User: How does a binder grip a helical surface where small alanines lie among larger nonpolar side chains and polar groups that need partners once water is displaced? My target is a tetratricopeptide repeat family protein from a Gammaproteobacteria bacterium, and the binder is a 69-residue minibinder.

Target: MFIRNPLKQFSLVMALVVPCFPLHADVADGAKAIQKGQFEEAFSKWRPLAEKGESAVQAAIGVMYHAGQGVSQDYKKAFEWYRRAAENGNAASQANLGVMYAKGVGVEENLVQAYVWFDLAAMKGDAGYGRSRDRLAKLLNSEQLTQAKRVSREYAVKYVAPFRRADP

Starting binder: ELFEIGKEVLKQAGKRPSKRSRFQIAVMYVLLESLPSDSPEMRKLKDELFNRYYFGDDDDDDFDFFDDD

Predicted complex (target, then binder):
Amino acid sequence: MFIRNPLKQFSLVMALVVPCFPLHADVADGAKAIQKGQFEEAFSKWRPLAEKGESAVQAAIGVMYHAGQGVSQDYKKAFEWYRRAAENGNAASQANLGVMYAKGVGVEENLVQAYVWFDLAAMKGDAGYGRSRDRLAKLLNSEQLTQAKRVSREYAVKYVAPFRRADP
Amino acid sequence: ELFEIGKEVLKQAGKRPSKRSRFQIAVMYVLLESLPSDSPEMRKLKDELFNRYYFGDDDDDDFDFFDDD
Repeated sequence: MFIRNPLKQFSLVMALVVPCFPLHADVADGAKAIQKGQFEEAFSKWRPLAEKGESAVQAAIGVMYHAGQGVSQDYKKAFEWYRRAAENGNAASQANLGVMYAKGVGVEENLVQAYVWFDLAAMKGDAGYGRSRDRLAKLLNSEQLTQAKRVSREYAVKYVAPFRRADP
Repeated sequence: ELFEIGKEVLKQAGKRPSKRSRFQIAVMYVLLESLPSDSPEMRKLKDELFNRYYFGDDDDDDFDFFDDD
């Protein structure tokens, strides 16, 4: 009895799943609001996407808390959003974590962690991240630098390798 | 969409971006950085946003876009 098409019904349900369509529209709508200076609207549109784990949006929310635009400035919340995005492979957020650790903003100062997060960011190839890592290296003693390089290799397995882009 | 919006943000910012424009540039950069750079136009946009994001204050700390304010 194949006439009722139960397989066709299951296939139709799978074919009707369009999970990417609304997510892309909401990202662009928030970005348009940013461009127009409508920062509270951008935050409202982006908050649900950030909660779902969209790393680029998590990074953007982090920037909003860091700057105090669209929300009241809050360095601890900026750190937490950057951390989520960085752990999801976002290189700009990894660099921003590096800055926050280096300056002790939103988190206790930790130059080893600052080095580590800039080193992860530099693995995506932007020369500016590597320069900041190298400046931090000058502030570390040899034991701290050895530790930082070991931790960086460990973190790269977790926070860089799984999220590498298919770009040439 | 994001590509065109990023271009408009750079156009609005001019050569010496305000603190508000630097915020807008930073947001667009973090959004676009995670997207594939499948075209030369996208790579050029990302590079220009990166340069404005990191070199806007003439400091050796290239990532300090919110420093000391």

Advisor: It has to match both shape and polarity. All structures and effects here are computed, and none is confirmed by experiment. Each mutant is compared with the working design, the best one so far.

User: What do M28P and L35M do?

Advisor: The mutant is predicted to bind far worse, with no reliable placement on the target. Binder Met28 lies against target Ala31, while loop residue Leu35 has no consistent partner. Proline lacks a backbone NH and plausibly disrupts helix 2, though the two mutations are not separated.

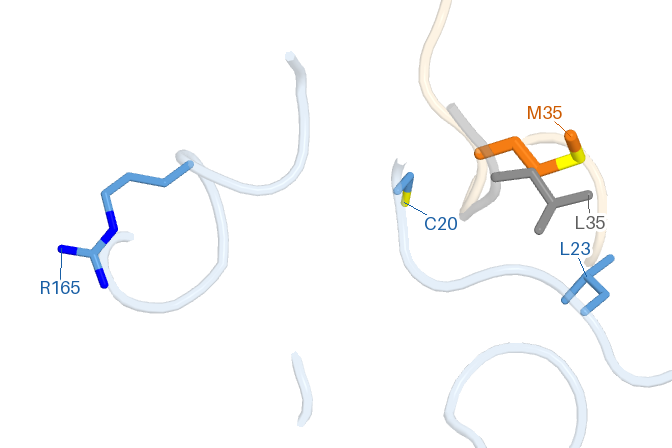
L35M is shown with target Cys20, Leu23 and Arg165, the old side chain gray, the new one orange and the target blue. Throughout, dashed lines are the polar contacts of just the one model drawn; the text counts only contacts that most of the models share.

User: And F23V with L31W?

Advisor: Predicted affinity falls sharply, and the binding arrangement becomes uncertain. In helix 2, Phe23 covers target Ile34, Phe39, Val63, Met64, Ala67 and Gln69, while Leu31 meets target Trp46, Ala56 and Ala60. Valine may leave a hollow, tryptophan may overcrowd its site, or both.

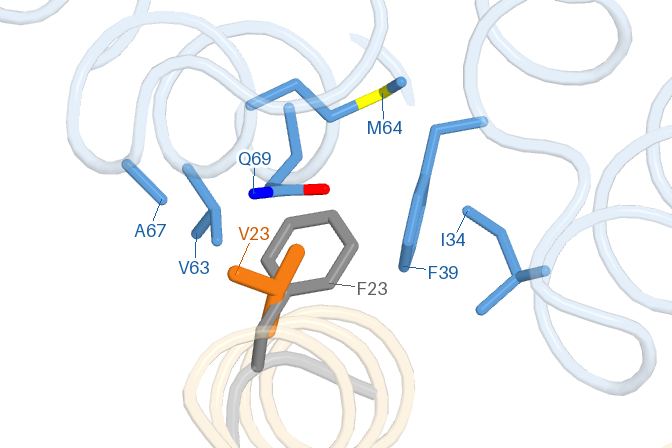
F23V is shown with target Ile34, Phe39, Val63, Met64, Ala67 and Gln69.

User: What about E1W?

Advisor: It scores about level with the starting design, which stays. Glutamate and tryptophan both touch target Ala28 from the binder's N-terminus, so the large ring finds no additional partner.

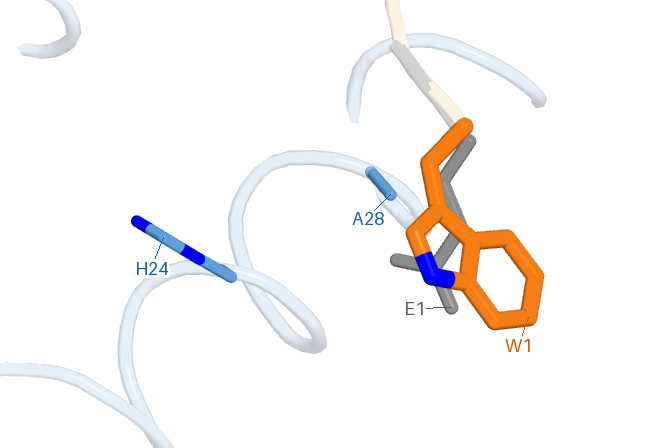
E1W is shown with target His24 and Ala28.

User: How about S37G and F63Y?

Advisor: Predicted affinity hardly moves, and neither loop mutation is kept. Position 37 stays unengaged. Phe63 rests on target Phe118 and Ser132, whereas tyrosine only grazes Arg131 and Ser132. The binder shifts, gaining a hydrogen bond from Ser34 to target Asn90 and losing one from Tyr53 to target Asn96, perhaps an even trade.

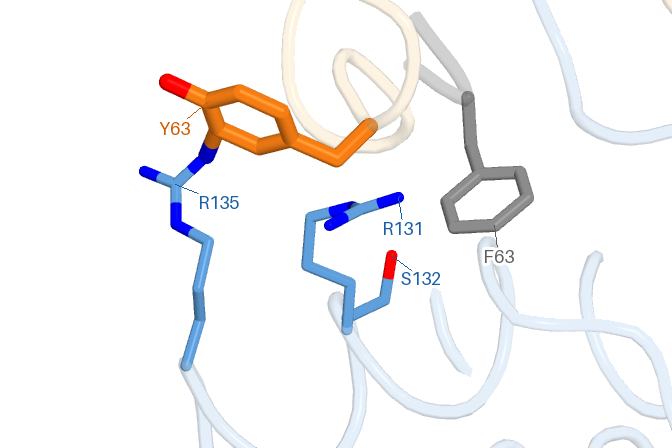
F63Y is shown with target Arg131, Ser132 and Arg135, the old binder overlaid on the new pose.

User: What does L32G do?

Advisor: It is expected to hurt. Neither residue makes lasting contact with the target, so the cost may be internal: glycine's flexible backbone could weaken helix 2.

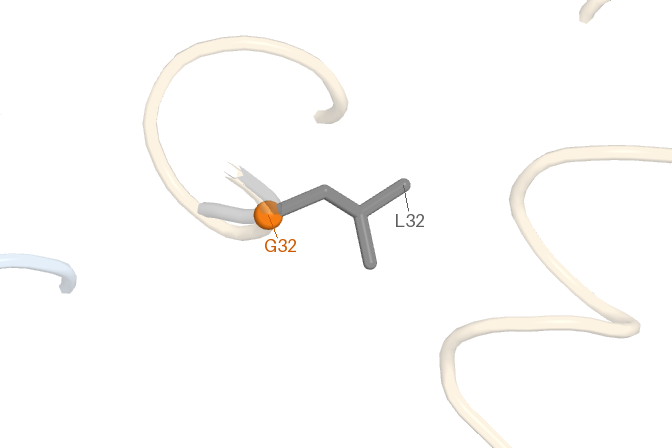
L32G is shown with no target residue close enough to draw.

User: And D67E?

Advisor: Predicted binding is essentially unchanged. Either acid in the binder's tail only brushes target Lys103, so the extra methylene seems to offer little.

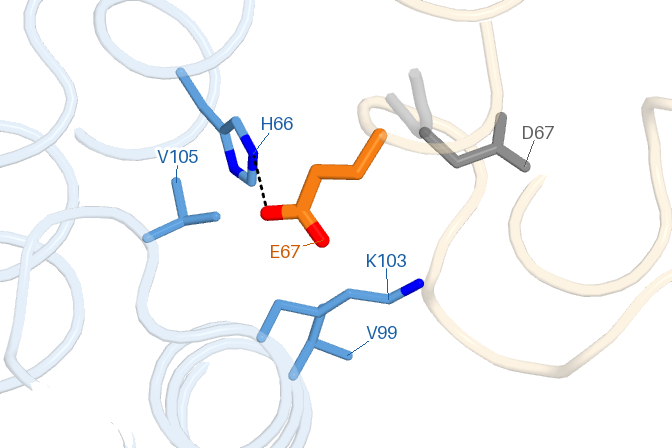
D67E is shown with target His66, Val99, Lys103 and Val105.

User: What happens with L2D?

Advisor: Predicted affinity falls. Leu2 in helix 1 sits against target Val27, while aspartate only skims Ala28 and Ala31. The binder moves, and its Gln12 loses a hydrogen bond to target Gln35. A short, charged side chain probably suits this nonpolar patch poorly.

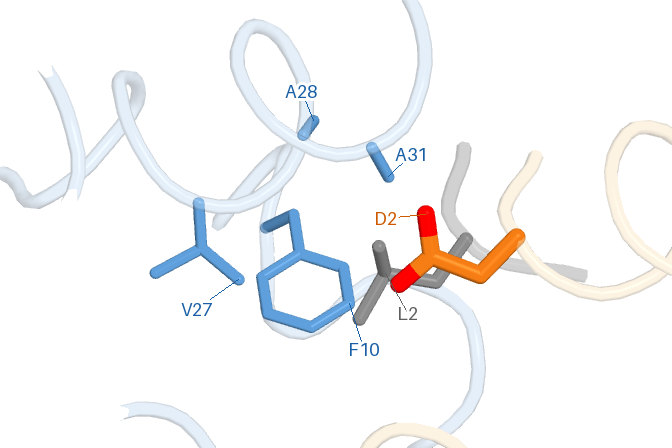
L2D is shown with target Phe10, Val27, Ala28 and Ala31.

User: And L2Q?

Advisor: This mutant scores below the working design. Glutamine retains contact with target Val27 and adds Ala28, but presents a polar amide. Taken with aspartate, this suggests that position 2 prefers a hydrophobic side chain.

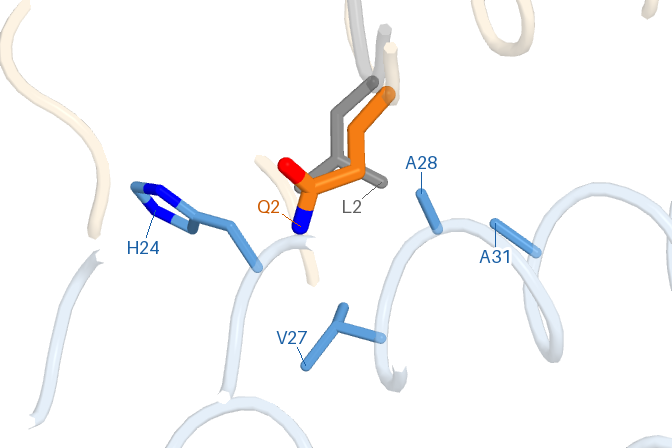
L2Q is shown with target His24, Val27, Ala28 and Ala31.

User: What about Q24W with V30N?

Advisor: The pair is expected to hurt badly, and no dependable complex emerges. In helix 2, Gln24 hydrogen-bonds to the backbone of target Ile34 and Gln35, while Val30 nestles among target Ala59, Ala60, Val63 and Ala92. Bulky tryptophan probably cannot reproduce those bonds, but this mutant cannot apportion the loss.

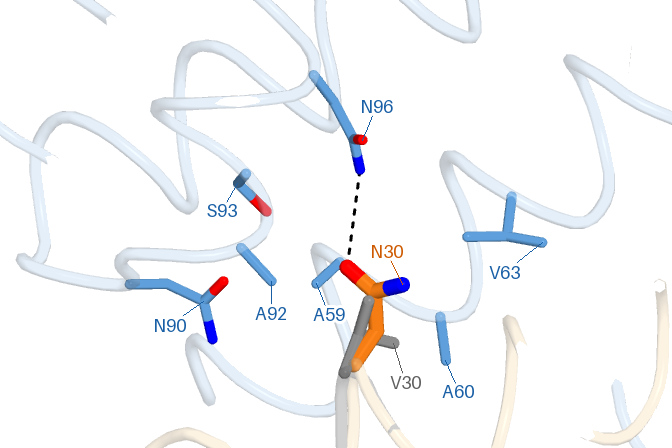
V30N is shown with target Ala59, Ala60, Val63, Ala92 and Asn96.

User: How do E1W and K46D fare together?

Advisor: They score far below the working design. The binder shifts, and Trp1 reaches target His24 and Val27 as well as Ala28. Position 46 in helix 3 has no regular target contact either way. Since E1W alone is neutral, the charge reversal or the combination seems responsible, though the contacts do not show why.

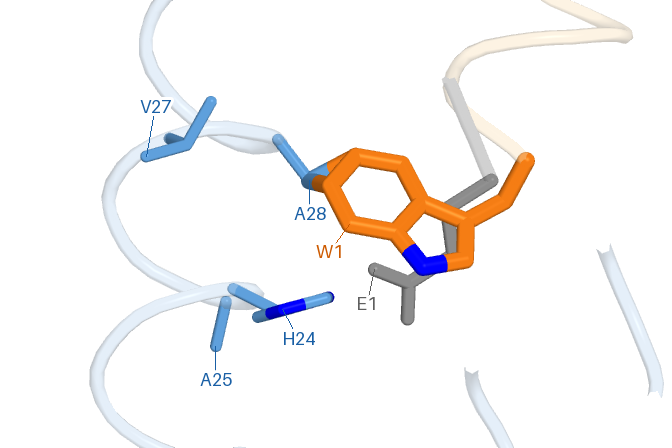
E1W is shown with target His24, Ala25, Val27 and Ala28.

User: What does F55Y do?

Advisor: It is predicted to bind better and becomes the working design. Phe55 in helix 3 leans on target Arg131, whereas tyrosine hydrogen-bonds to it, so the added hydroxyl plausibly suits this polar neighbor. Binder Arg20 also gains a hydrogen bond to the backbone of target Gly37.

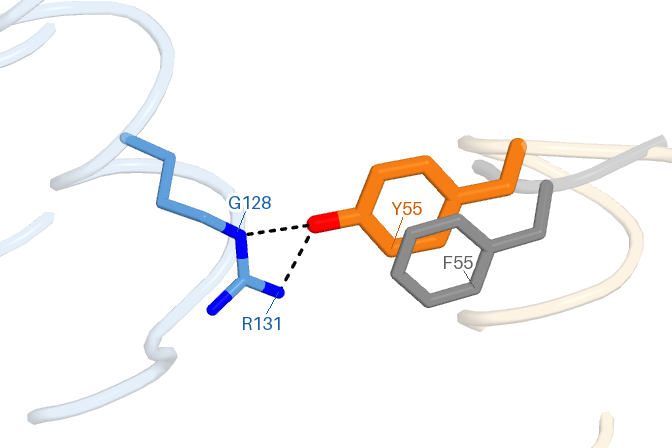
F55Y is shown with target Gly128 and Arg131.

User: And S18N with R20E?

Advisor: Predicted affinity holds steady, and the pair is left out. Loop position 18 remains without a partner. In helix 2, Glu20 loses arginine's bond to target Gly37 but still touches Phe39, suggesting that neither that bond nor the positive charge is essential.

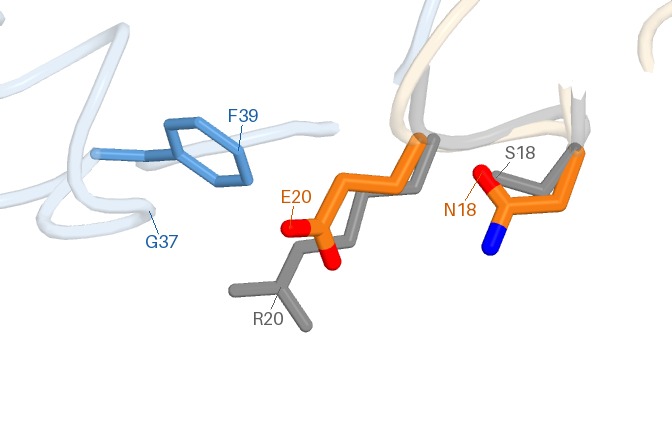
R20E and S18N are shown with target Gly37 and Phe39.

User: What about E33Y and S37L?

Advisor: This mutant is predicted to bind much worse. Glu33 in helix 2 hydrogen-bonds to target Tyr129 and the backbone of Ala92. Tyrosine bonds instead to the backbone of target Lys124 and Gly125, while binder position 37 stays unengaged. The ring may fit less well, but leucine could also contribute by altering its loop.

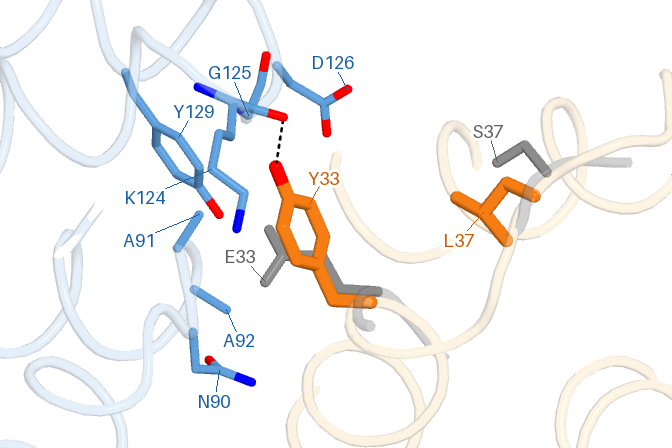
E33Y and S37L are shown with target Ala91, Ala92, Lys124, Gly125 and Tyr129.

User: How does E8K fare?

Advisor: It scores about the same and is not retained. Both side chains lie against target Gln35 from helix 1, and that neutral amide appears to tolerate either charge.

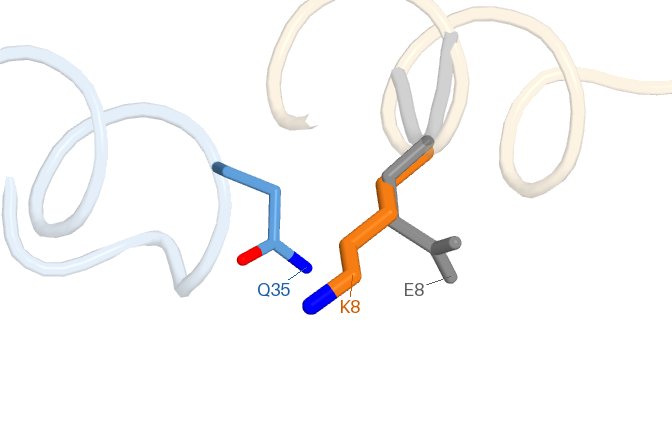
E8K is shown with target Gln35.

User: What about V30N with F50I?

Advisor: Predicted affinity rises, and both join F55Y in the working design. Asn30 gives up valine's alanine contacts, keeps target Val63 and hydrogen-bonds to target Asn96, which may repay the cost of burying an amide. In helix 3, Ile50 loses phenylalanine's contacts with target Asp126, Gly128 and Tyr129. Binder Ser34 now touches target Ala56 and bonds to Asn90. Asparagine's acceptability here points toward Q24W as the likelier problem in the earlier pair.

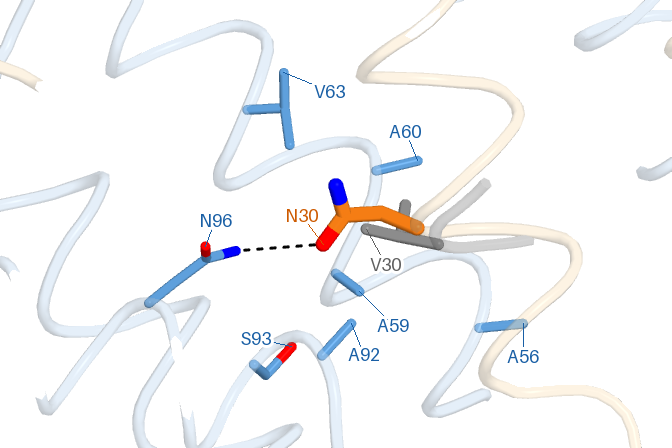
V30N is shown with target Ala56, Ala59, Ala60, Val63, Ala92 and Asn96.

User: And V9M with F65N?

Advisor: Together they are expected to hurt. In helix 1, Met9 adds target Ile34 to valine's contact with Gln35, but the binder shifts. Its Gln12 loses the bond to target Gln35's backbone, and its Met28 leaves target Ala31. Tail position 65 has no stable partner in either form. The longer methionine may displace the helix, though its effect is not isolated.

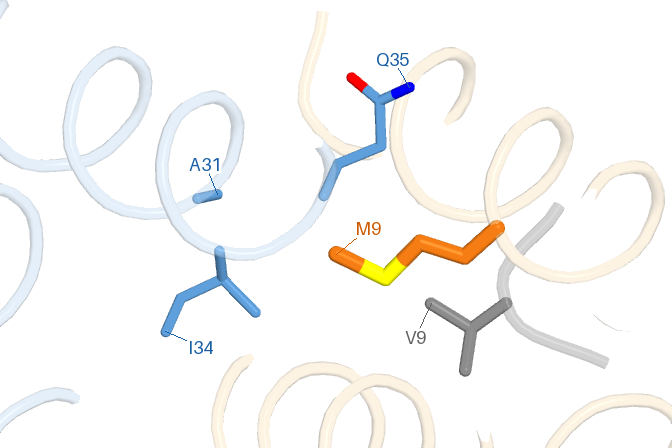
V9M is shown with target Ala31, Ile34 and Gln35.

User: What does I50F do?

Advisor: The reversion scores below the working design, so Ile50 stays. Phenylalanine regains contact with target Tyr129, which isoleucine lacks, so contacts alone do not explain the result. It does show that isoleucine contributes when Asn30 is present, perhaps through the binder's own packing.

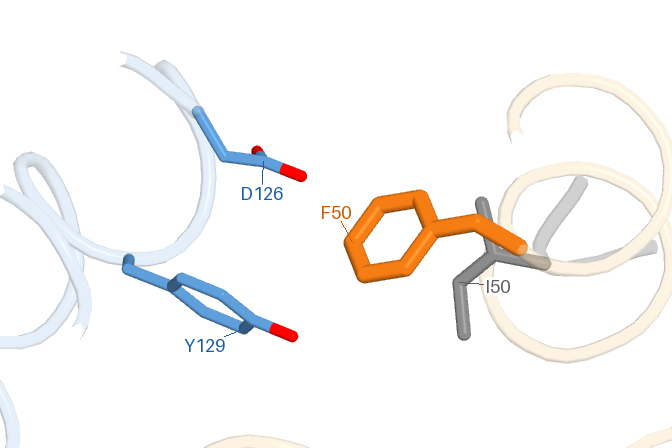
I50F is shown with target Asp126 and Tyr129.

User: How about D62N and D68H?

Advisor: They are expected to make little difference and are not adopted. The pose changes, but position 62 remains free of the target, and His68 only glances off target Arg135 where aspartate has no partner. These tail charges seem dispensable.

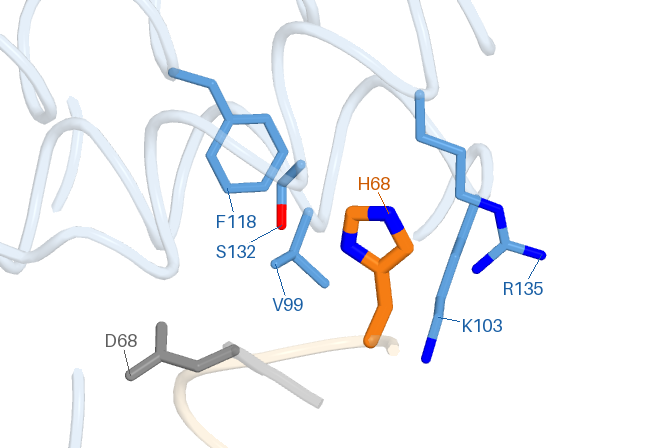
D68H is shown with target Lys103, Phe118, Ser132 and Arg135, the old binder overlaid on the new pose.

User: And D58G?

Advisor: Predicted affinity stays about level, leaving the working design unchanged. Neither residue at this loop position holds onto the target, which may explain the tolerance.

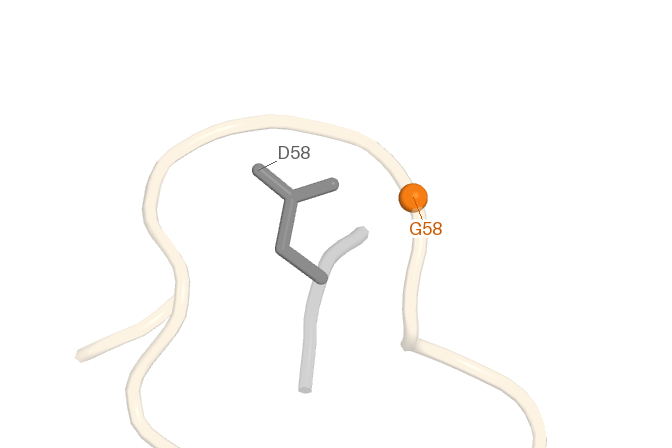
D58G is shown with the old binder overlaid on the new pose and no target residue close enough to draw.

User: Which design is best overall?

Advisor: The one carrying V30N, F50I and F55Y, which is predicted to bind better than the start and has a confidently modelled interface.

Its sequence: ELFEIGKEVLKQAGKRPSKRSRFQIAVMYNLLESLPSDSPEMRKLKDELINRYYYGDDDDDDFDFFDDD

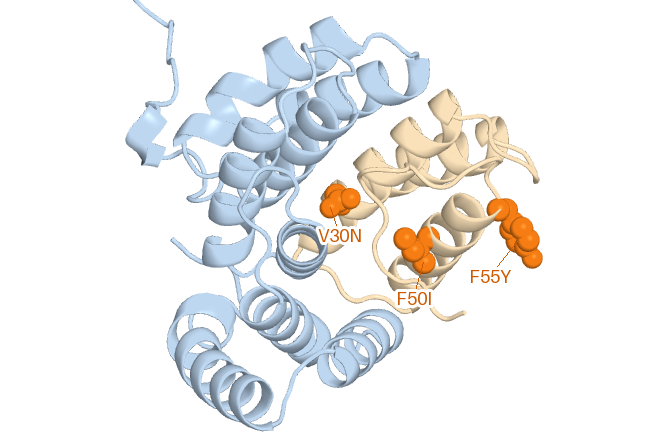
The whole complex is shown with the target pale blue, the binder pale orange and the mutated side chains as orange spheres.

User: What does this target want from a binder?

Advisor: The predictions favor an interface carried by two helices. Helix 1 lays nonpolar Leu2 and Ile5 over target Val27, Ala28 and Ala31, while its Gln12 bonds to target Gln35. Helix 2 sets hydrophobic Phe23, Val27 and Leu31 against the target's Ile34, Phe39, Trp46 and Val63. Polar side chains fit where they have partners: binder Gln24 with the target backbone, Asn30 with target Asn96, and Ser34 with target Asn90. Several of these preferences rest on modelled contacts or paired mutations only. Binder Ile50 and Tyr55 are also favored, although neither keeps a steady target contact in the final complex.

The predictions argue against polar residues at binder position 2 and against glycine or, probably, proline within helix 2. Less certainly, they disfavor shrinking Phe23, enlarging positions 9, 24, 31 or 33, and reversing the charge of Lys46. Changes to the tail's acidic residues are expected to matter little.